Designing a small helical binder for Cfp30B

The target is Cfp30B, a 27 kDa antigen from Mycobacterium; the sequence here may be just one domain of it. The site is a surface of beta strands and neighbouring loops, with a mix of aromatic, aliphatic and charged side chains.

Target sequence: MIGEAGSPVWHQLTTRDYRSVIDFYRQVFGWRTEQISDTDEFCYTTAWFDDQQLLGVMDGSSCLPEGVPSNWTIFFGAEDVDETLRVICDNGGSVVRAAENTPYGRLAAAADPMGVVFNLSSLQA

Starting binder, 85 residues: GEEEEEELEAALEELLDAVDSEENKEKIRRLYRVIRRNKDKLRKKGNPSAPFIAFAIFVIVQALAALLTPEEQPLLYRWFRLLIQ

The predicted pose of the binder on its target:
């Protein structure tokens, strides 16, 4: 896991227009992309910046709720996800999804005081 | 183990029974297929793609939870915890 506490460690675009948006960003920024999965139920592509992958693009056409636009979300790194959630709440934010252990780290979702959702990931998976 | 598989199946059945929408039931079944089909990649030690797939699945679960009622959401999260461990 690359990053330090509080830094963005991953970025994800969830999109209804998977192939065309990848073409768009390749034209605009020259992204070097790698297709991670290309099945009828899970399409996922990452982009390389030098020797690091920093973002993914997921086909969200089957998972995004009606009326919810395609969107970017961010995973911020935390040394202690549970303590970070407590600090978030002390500063007017909220827990959107309780912290949960996965084989790849402890993950959670939170919102800032304005209701903007972001995710947390432990730094050492 | 056999107890963990029984608990997983019971949680899925409880979740599917509680969800009214056939469209949402199908989204749950789809998530199950996605995780099963990617399980080897998710569990392979040293696989550089595994964290990214896990982040993607986390986002799918969040999108699905947004479609469910407050009463249905805990059933989804319980099932997911059993499935991903």
């Amino acid at each position: 896991m690359i990053g330090e506490a509080g830094s963005p460690v991953w970025h994800q675009l969830t999109t209804r227009d998977y192939r065309s948006v990848i073409d768009f960003y390749r034209q605009v920024f020259g992204w070097r992309t790698e297709q991670i999965s290309d099945t009828d139920e899970f399409c996922y592509t990452t982009a390389w910046f030098d020797d690091q992958q920093l973002l993914g693009v997921m086909d969200g056409s089957s998972c995004l709720p009606e009326g919810v636009p395609s969107n970017w979300t961010i995973f911020f790194g935390a040394e202690d996800v549970d303590e970070t959630l407590r600090v978030i709440c002390d500063n007017g934010g909220s827990v959107v999804r309780a912290a949960e252990n996965t084989p790849y780290g402890r993950l959670a979702a939170a919102a800032d005081p304005m209701g903007v959702v972001f995710n947390l990931s432990s730094l050492q998976a | 183990g056999e107890e963990e598989e029984e608990e997983l199946e019971a949680a899925l059945e409880e979740l599917l029974d509680a969800v009214d929408s056939e469209e949402n039931k199908e989204k749950i079944r789809r998530l199950y297929r996605v995780i099963r089909r990617n399980k080897d990649k998710l569990r392979k030690k040293g696989n550089p793609s595994a964290p990214f797939i896990a982040f993607a699945i986390f986002v799918i679960v969040q999108a699905l939870a947004a479609l469910l009622t407050p009463e249905e959401q805990p059933l989804l999260y319980r099932w997911f915890r059993l499935l991903i461990q």

All structures and binding outcomes here come from computed models, not experiments. Helix 3 of the binder lies on the strands, with helices 2 and 4 contacting the edges of the site. Mutations are always in the binder, and each candidate is built from the best design so far and compared with it.

1. P51->Y + F52->Y. In helix 3, P51 only grazes target Y104, while F52 rests on target W10 and Q53. The pair likely leaves complex formation unaffected, and the starting design stays. Y51 reaches target Y104 and Q124, and Y52 adds contact with target T46 and a hydrogen bond to Q53. These additions bring no clear predicted gain.

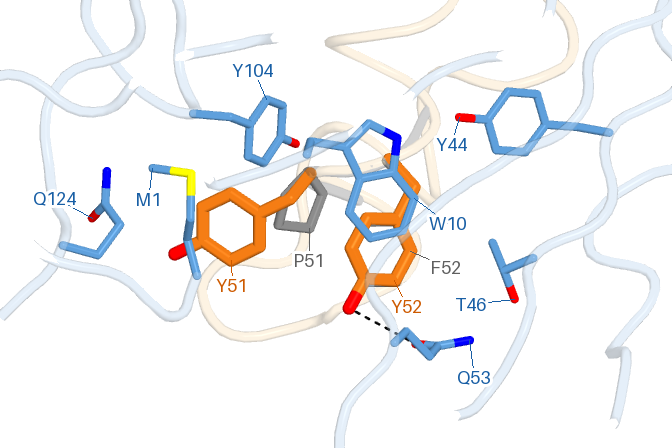
P51->Y and F52->Y near target W10, Q53 and Y104, with old side chains gray, new ones orange and target residues blue. Only one of the repeated predictions is pictured each time, with dashes for its possible hydrogen bonds; some don't hold up in repeat predictions, and the text doesn't count them.

2. S49->I + F55->Y. S49 skims target I36, and F55 sits among target M1, W10, F75, L107 and S121. Following these mutations, the binder is predicted to bind much less tightly. I49 gains contacts, but of the old partners Y55 keeps only F75, hydrogen bonding instead to target R97 and N119, and the binder shifts. The added hydroxyl may suit this largely nonpolar pocket poorly, though I49 could share the blame.

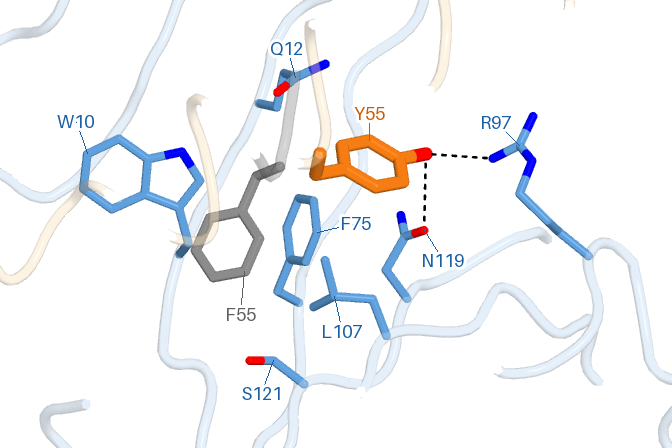
F55->Y among target W10, F75, R97, L107 and N119.

3. R33->Q + L42->A. In helix 2, R33 forms a salt bridge with target E41, and L42 meets target Y104 through packing and a backbone hydrogen bond. The computed verdict is reduced binding. A42 keeps both interactions, whereas Q33 hardly reaches E41, so the lost charge pair is the likelier cause.

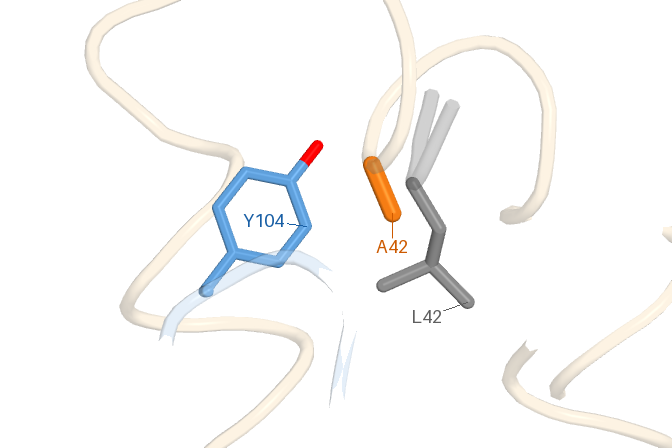
L42->A beside target Y104.

4. F55->D + A56->G + I60->V. F55 fills its pocket, A56 touches target F42 and Y44, and I60 lies against target F42, M58 and C63. This variant is predicted to reduce affinity sharply. D55 pairs with target R97 but leaves W10, while G56 and V60 make only glancing contact. A salt bridge probably cannot repay so much lost nonpolar packing, and glycine may also loosen the helix.

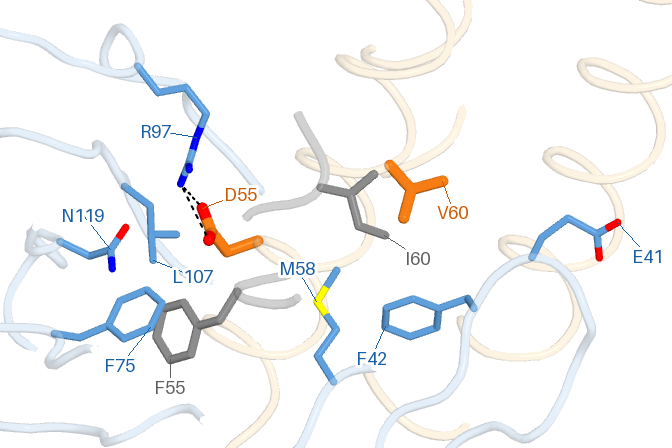
F55->D and I60->V with target F42, M58, F75, R97 and L107.

5. L42->A + A63->F. L42 contacts target Y104, and A63 in helix 3 touches target C63. It would seem from the model that affinity stays where it was, so neither mutation is kept. A42 loses steady contact, while F63 spreads over target T14, C63, L64 and P65. Either both changes matter little or they cancel.

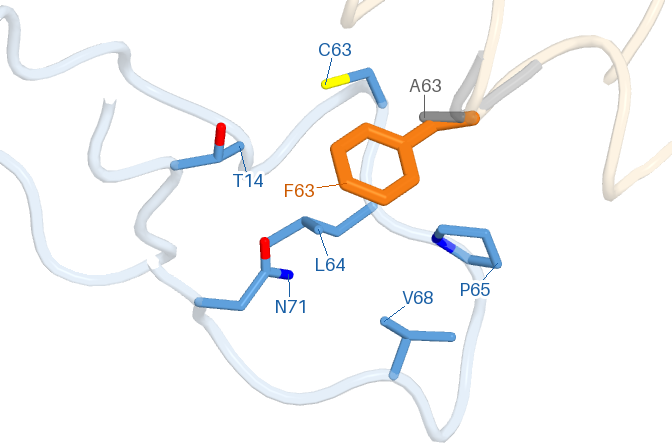
A63->F against target T14, C63, L64 and P65.

6. F58->D + Q62->F. F58 lies among target F75, R97, L107, A108, A109 and N119, and Q62 leans on R97. These mutations likely disfavor complex formation. D58 forms a salt bridge with R97 but otherwise holds only L107, and F62 touches target V96 and R97. Taking the ring out of its pocket probably costs more than the charge pair returns.

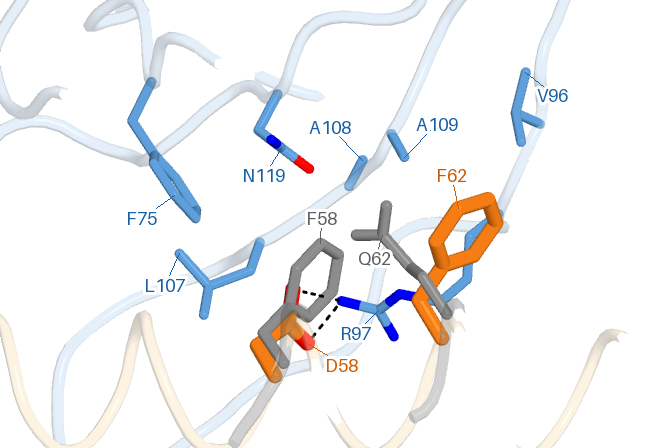
F58->D and Q62->F around target F75, V96, R97 and L107.

7. L42->A + A54->K + Y77->W. L42 and A54 both touch target Y104, and Y77 in helix 4 rests on target R97. The resulting binder is expected to bind less tightly. A42 loses contact, K54 hydrogen bonds to the Y104 backbone and reaches target L107, and W77 adds target E100. Meanwhile binder F55 loses target L107 and S121, so the long lysine may be crowding its neighbour.

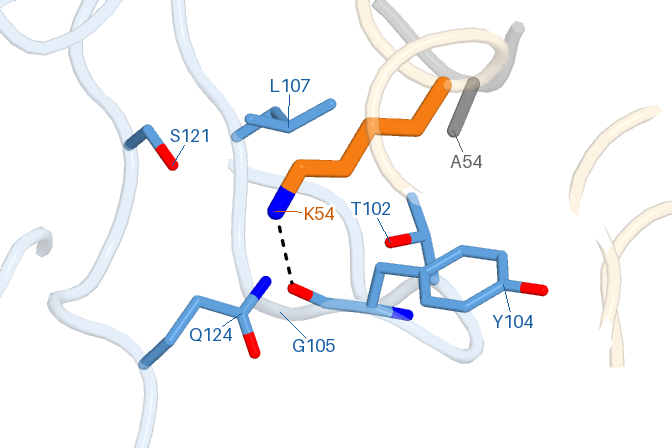
A54->K near target T102, Y104 and L107.

8. S49->Y + F55->N + F80->Q. S49 brushes target I36, F55 occupies its pocket, and F80 in helix 4 only skirts target R97 and E100. The predicted verdict is greatly reduced binding. Y49 and Q80 hydrogen bond to target E34 and R97 respectively, but N55 retains only target F75, and binder R33 loses its salt bridge. The underfilled pocket is again the main suspect.

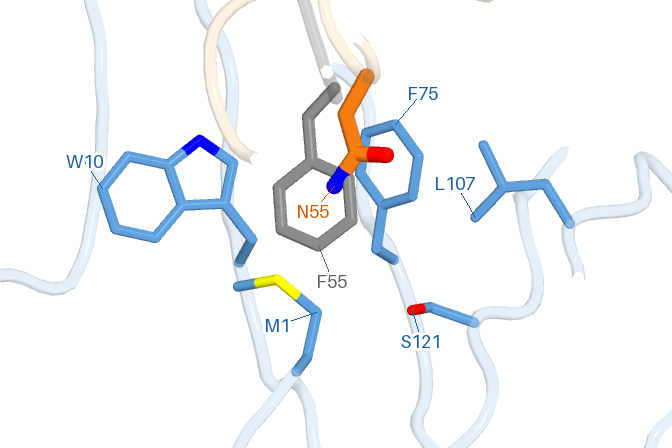
F55->N with target M1, W10, F75, L107 and S121.

9. I60->D + L67->M. I60 covers target F42, M58 and C63, and L67, further along helix 3, touches target P65. In the modelled complex, this is a strongly affinity-reducing change. M67 keeps P65, but D60 holds only C63. Replacing a hydrophobic side chain with a carboxylate beside this greasy patch probably explains the loss.

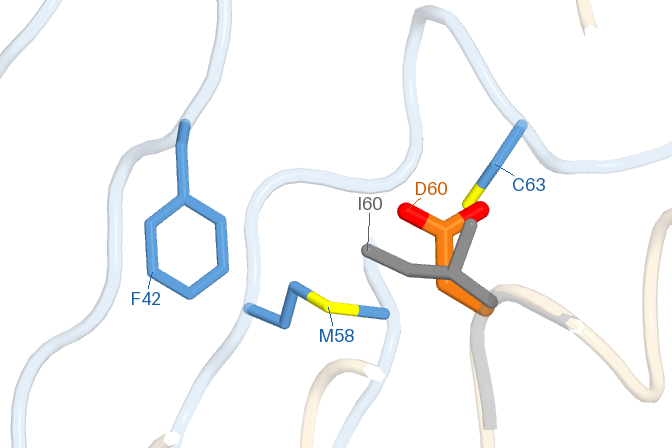
I60->D beside target F42, M58 and C63.

10. N38->M + R43->L + F52->M. In helix 2, N38 touches target F42 and the R43 backbone hydrogen bonds to target Y104; F52 rests on target W10 and Q53. Predicted affinity seems to remain about the same, and nothing is carried forward. All those contacts survive, and M52 adds a backbone hydrogen bond to target Y44. L43 now leans on Y104 as binder L42 lets go, which looks like an even trade.

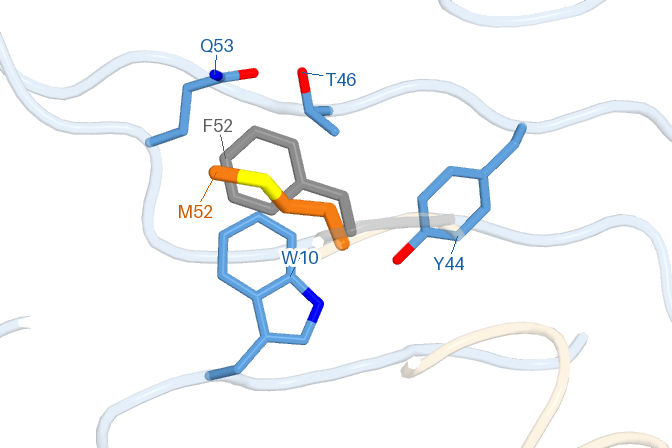
F52->M among target W10, Y44, T46 and Q53.

11. S49->W + V61->Q + F80->D. S49 is just within reach of target I36, V61 in helix 3 touches target R97, and F80 hardly meets R97 or E100. The set likely leaves complex formation unaffected and is not kept. Q61 hydrogen bonds to R97 and D80 forms a salt bridge with it, while W49 takes over I36 from binder I53. Since even tryptophan fits at 49, bulk there probably does not explain candidates 2 and 8.

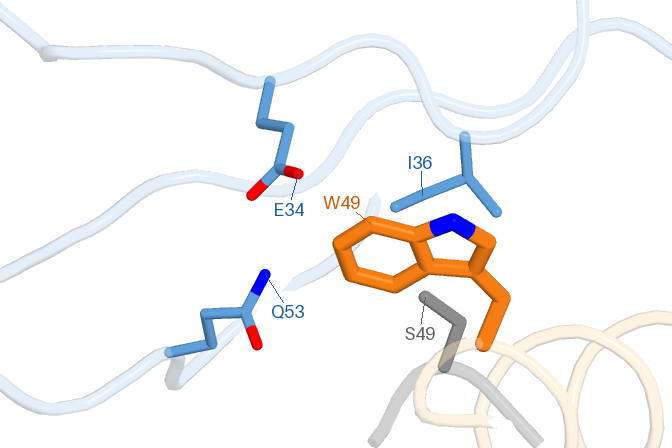
S49->W near target E34, I36 and Q53.

12. P51->R + F58->W + Q73->E. P51 grazes target Y104, F58 sits between target F75, R97 and L107, and Q73 in helix 4 has no lasting contact. Following these mutations, the binder is predicted to bind more tightly, and it becomes the best design so far. R51 hydrogen bonds to target S121 and the S122 backbone. W58 keeps most of the aromatic packing and hydrogen bonds to target N119, and E73 forms a salt bridge with R97. Adding polar contacts while the pockets stay filled plausibly helps, though no single mutation can be credited.

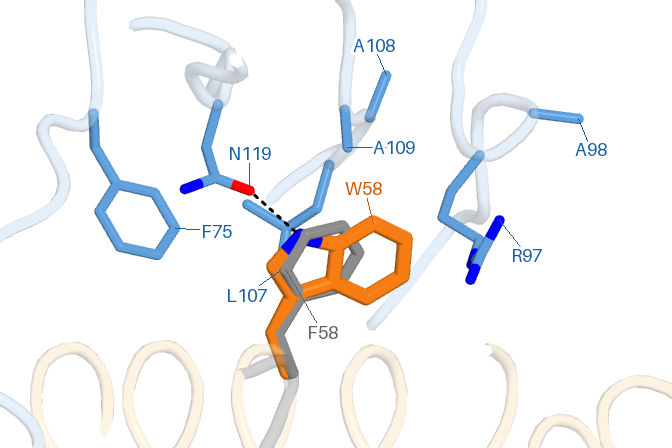
F58->W among target F75, R97, L107, A108 and N119.

13. R33->G + I53->L. R33 pairs with target E41, and I53 in helix 3 lies on target I36 and F42. The modelled verdict is reduced binding. L53 keeps the same partners, but G33 has no stable contact. As in candidate 3, the missing salt bridge is the likely reason.

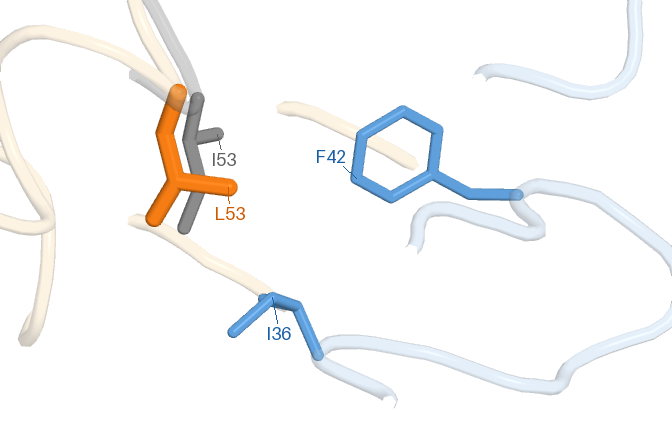
I53->L beside target I36 and F42.

14. F52->P + F55->R + Y77->V. F52 touches target W10 and Q53, F55 contacts target W10, F75, L107 and S121, and Y77 now hydrogen bonds to target R97 and touches E100. The variant is computed to be affinity-neutral and is not kept. P52 meets W10 and target Y44, with a backbone hydrogen bond to the latter, while V77 nearly loses contact. R55 still lies against W10 and F75 and hydrogen bonds to S121. Its long chain may stand in for the ring better than the earlier replacements, all of which lost W10.

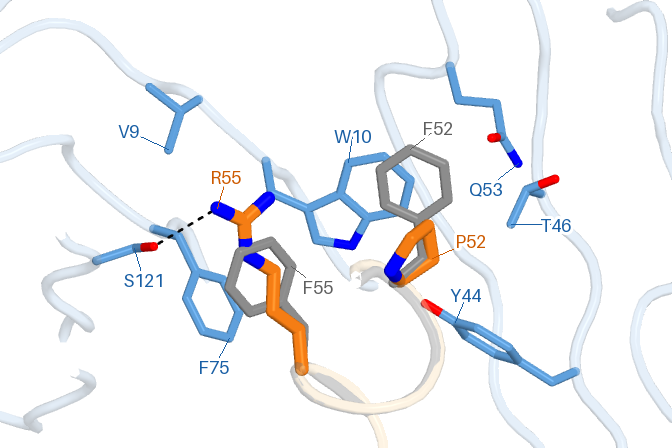
F52->P and F55->R with target W10, Y44, F75 and S121.

15. F52->P + Y77->T. F52 again starts on target W10 and Q53, and Y77 on target R97 and E100. It would seem that this pair leaves predicted affinity higher, and both mutations are carried forward. P52 touches W10 and makes the backbone hydrogen bond to target Y44, binder P48 gains one to target Q53, and T77 makes little contact. Proline may help seat the start of helix 3. The contrast with candidate 14 suggests phenylalanine beats arginine at 55, although position 77 also differs.

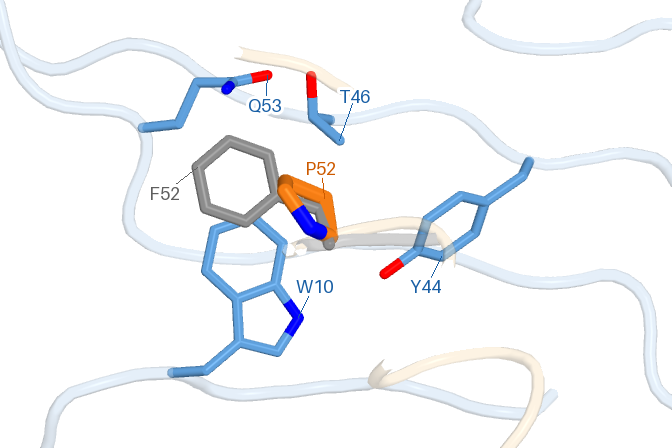
F52->P near target W10, Y44, T46 and Q53.

16. A54->V + A63->N + Q85->N. A54 touches target Y104, A63 touches target C63, and the terminal Q85 hydrogen bonds to the backbone of target N101. Together these likely favor complex formation, and all are kept. V54 extends to target T102, N63 extends to target P65, and N85 preserves the hydrogen bond. Modest growth may fill gaps without the crowding suspected for lysine at 54.

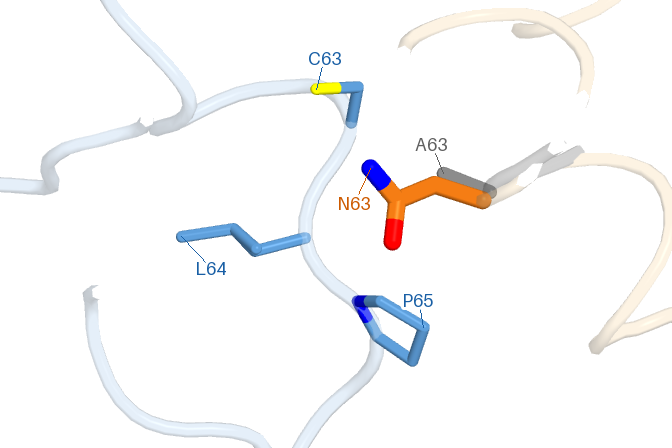
A63->N beside target C63, L64 and P65.

Candidate 16 is the best overall, with a confidently modelled interface and much better predicted binding than the start. It carries P51->R + F52->P + A54->V + F58->W + A63->N + Q73->E + Y77->T + Q85->N.

Final binder: GEEEEEELEAALEELLDAVDSEENKEKIRRLYRVIRRNKDKLRKKGNPSARPIVFAIWVIVQNLAALLTPEEEPLLTRWFRLLIN

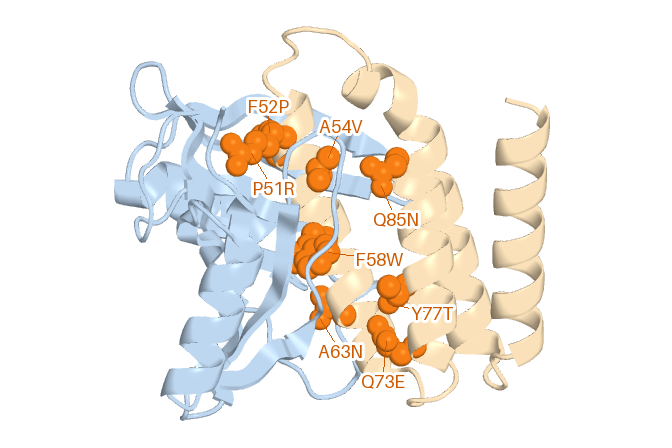
The whole final complex, with the target pale blue, the binder pale orange and side chains that differ from the start as orange spheres.

So what does this target want? The predictions favor a hydrophobic face on binder helix 3: phenylalanine at 55 against target W10, F75 and L107, a large aromatic such as tryptophan at 58 beside target R97 and N119, and isoleucine at 60 over target F42 and M58. Around that core, they favor arginine at binder 33 for target E41, glutamate at 73 for target R97, and arginine at 51 for target S121 and S122. Proline at binder 52, valine at 54 and asparagine at 63 also belong to improved designs, though each arrives with other mutations. Binder positions 42, 49 and 52 appear fairly tolerant.

The models argue against short polar or acidic residues at binder 55, 58 and 60, even where a salt bridge results. Tyrosine at 55, lysine at 54 and loss of the charge at 33 also look worth avoiding. Extra contacts often bring no predicted gain, and they seem most useful when the core stays filled.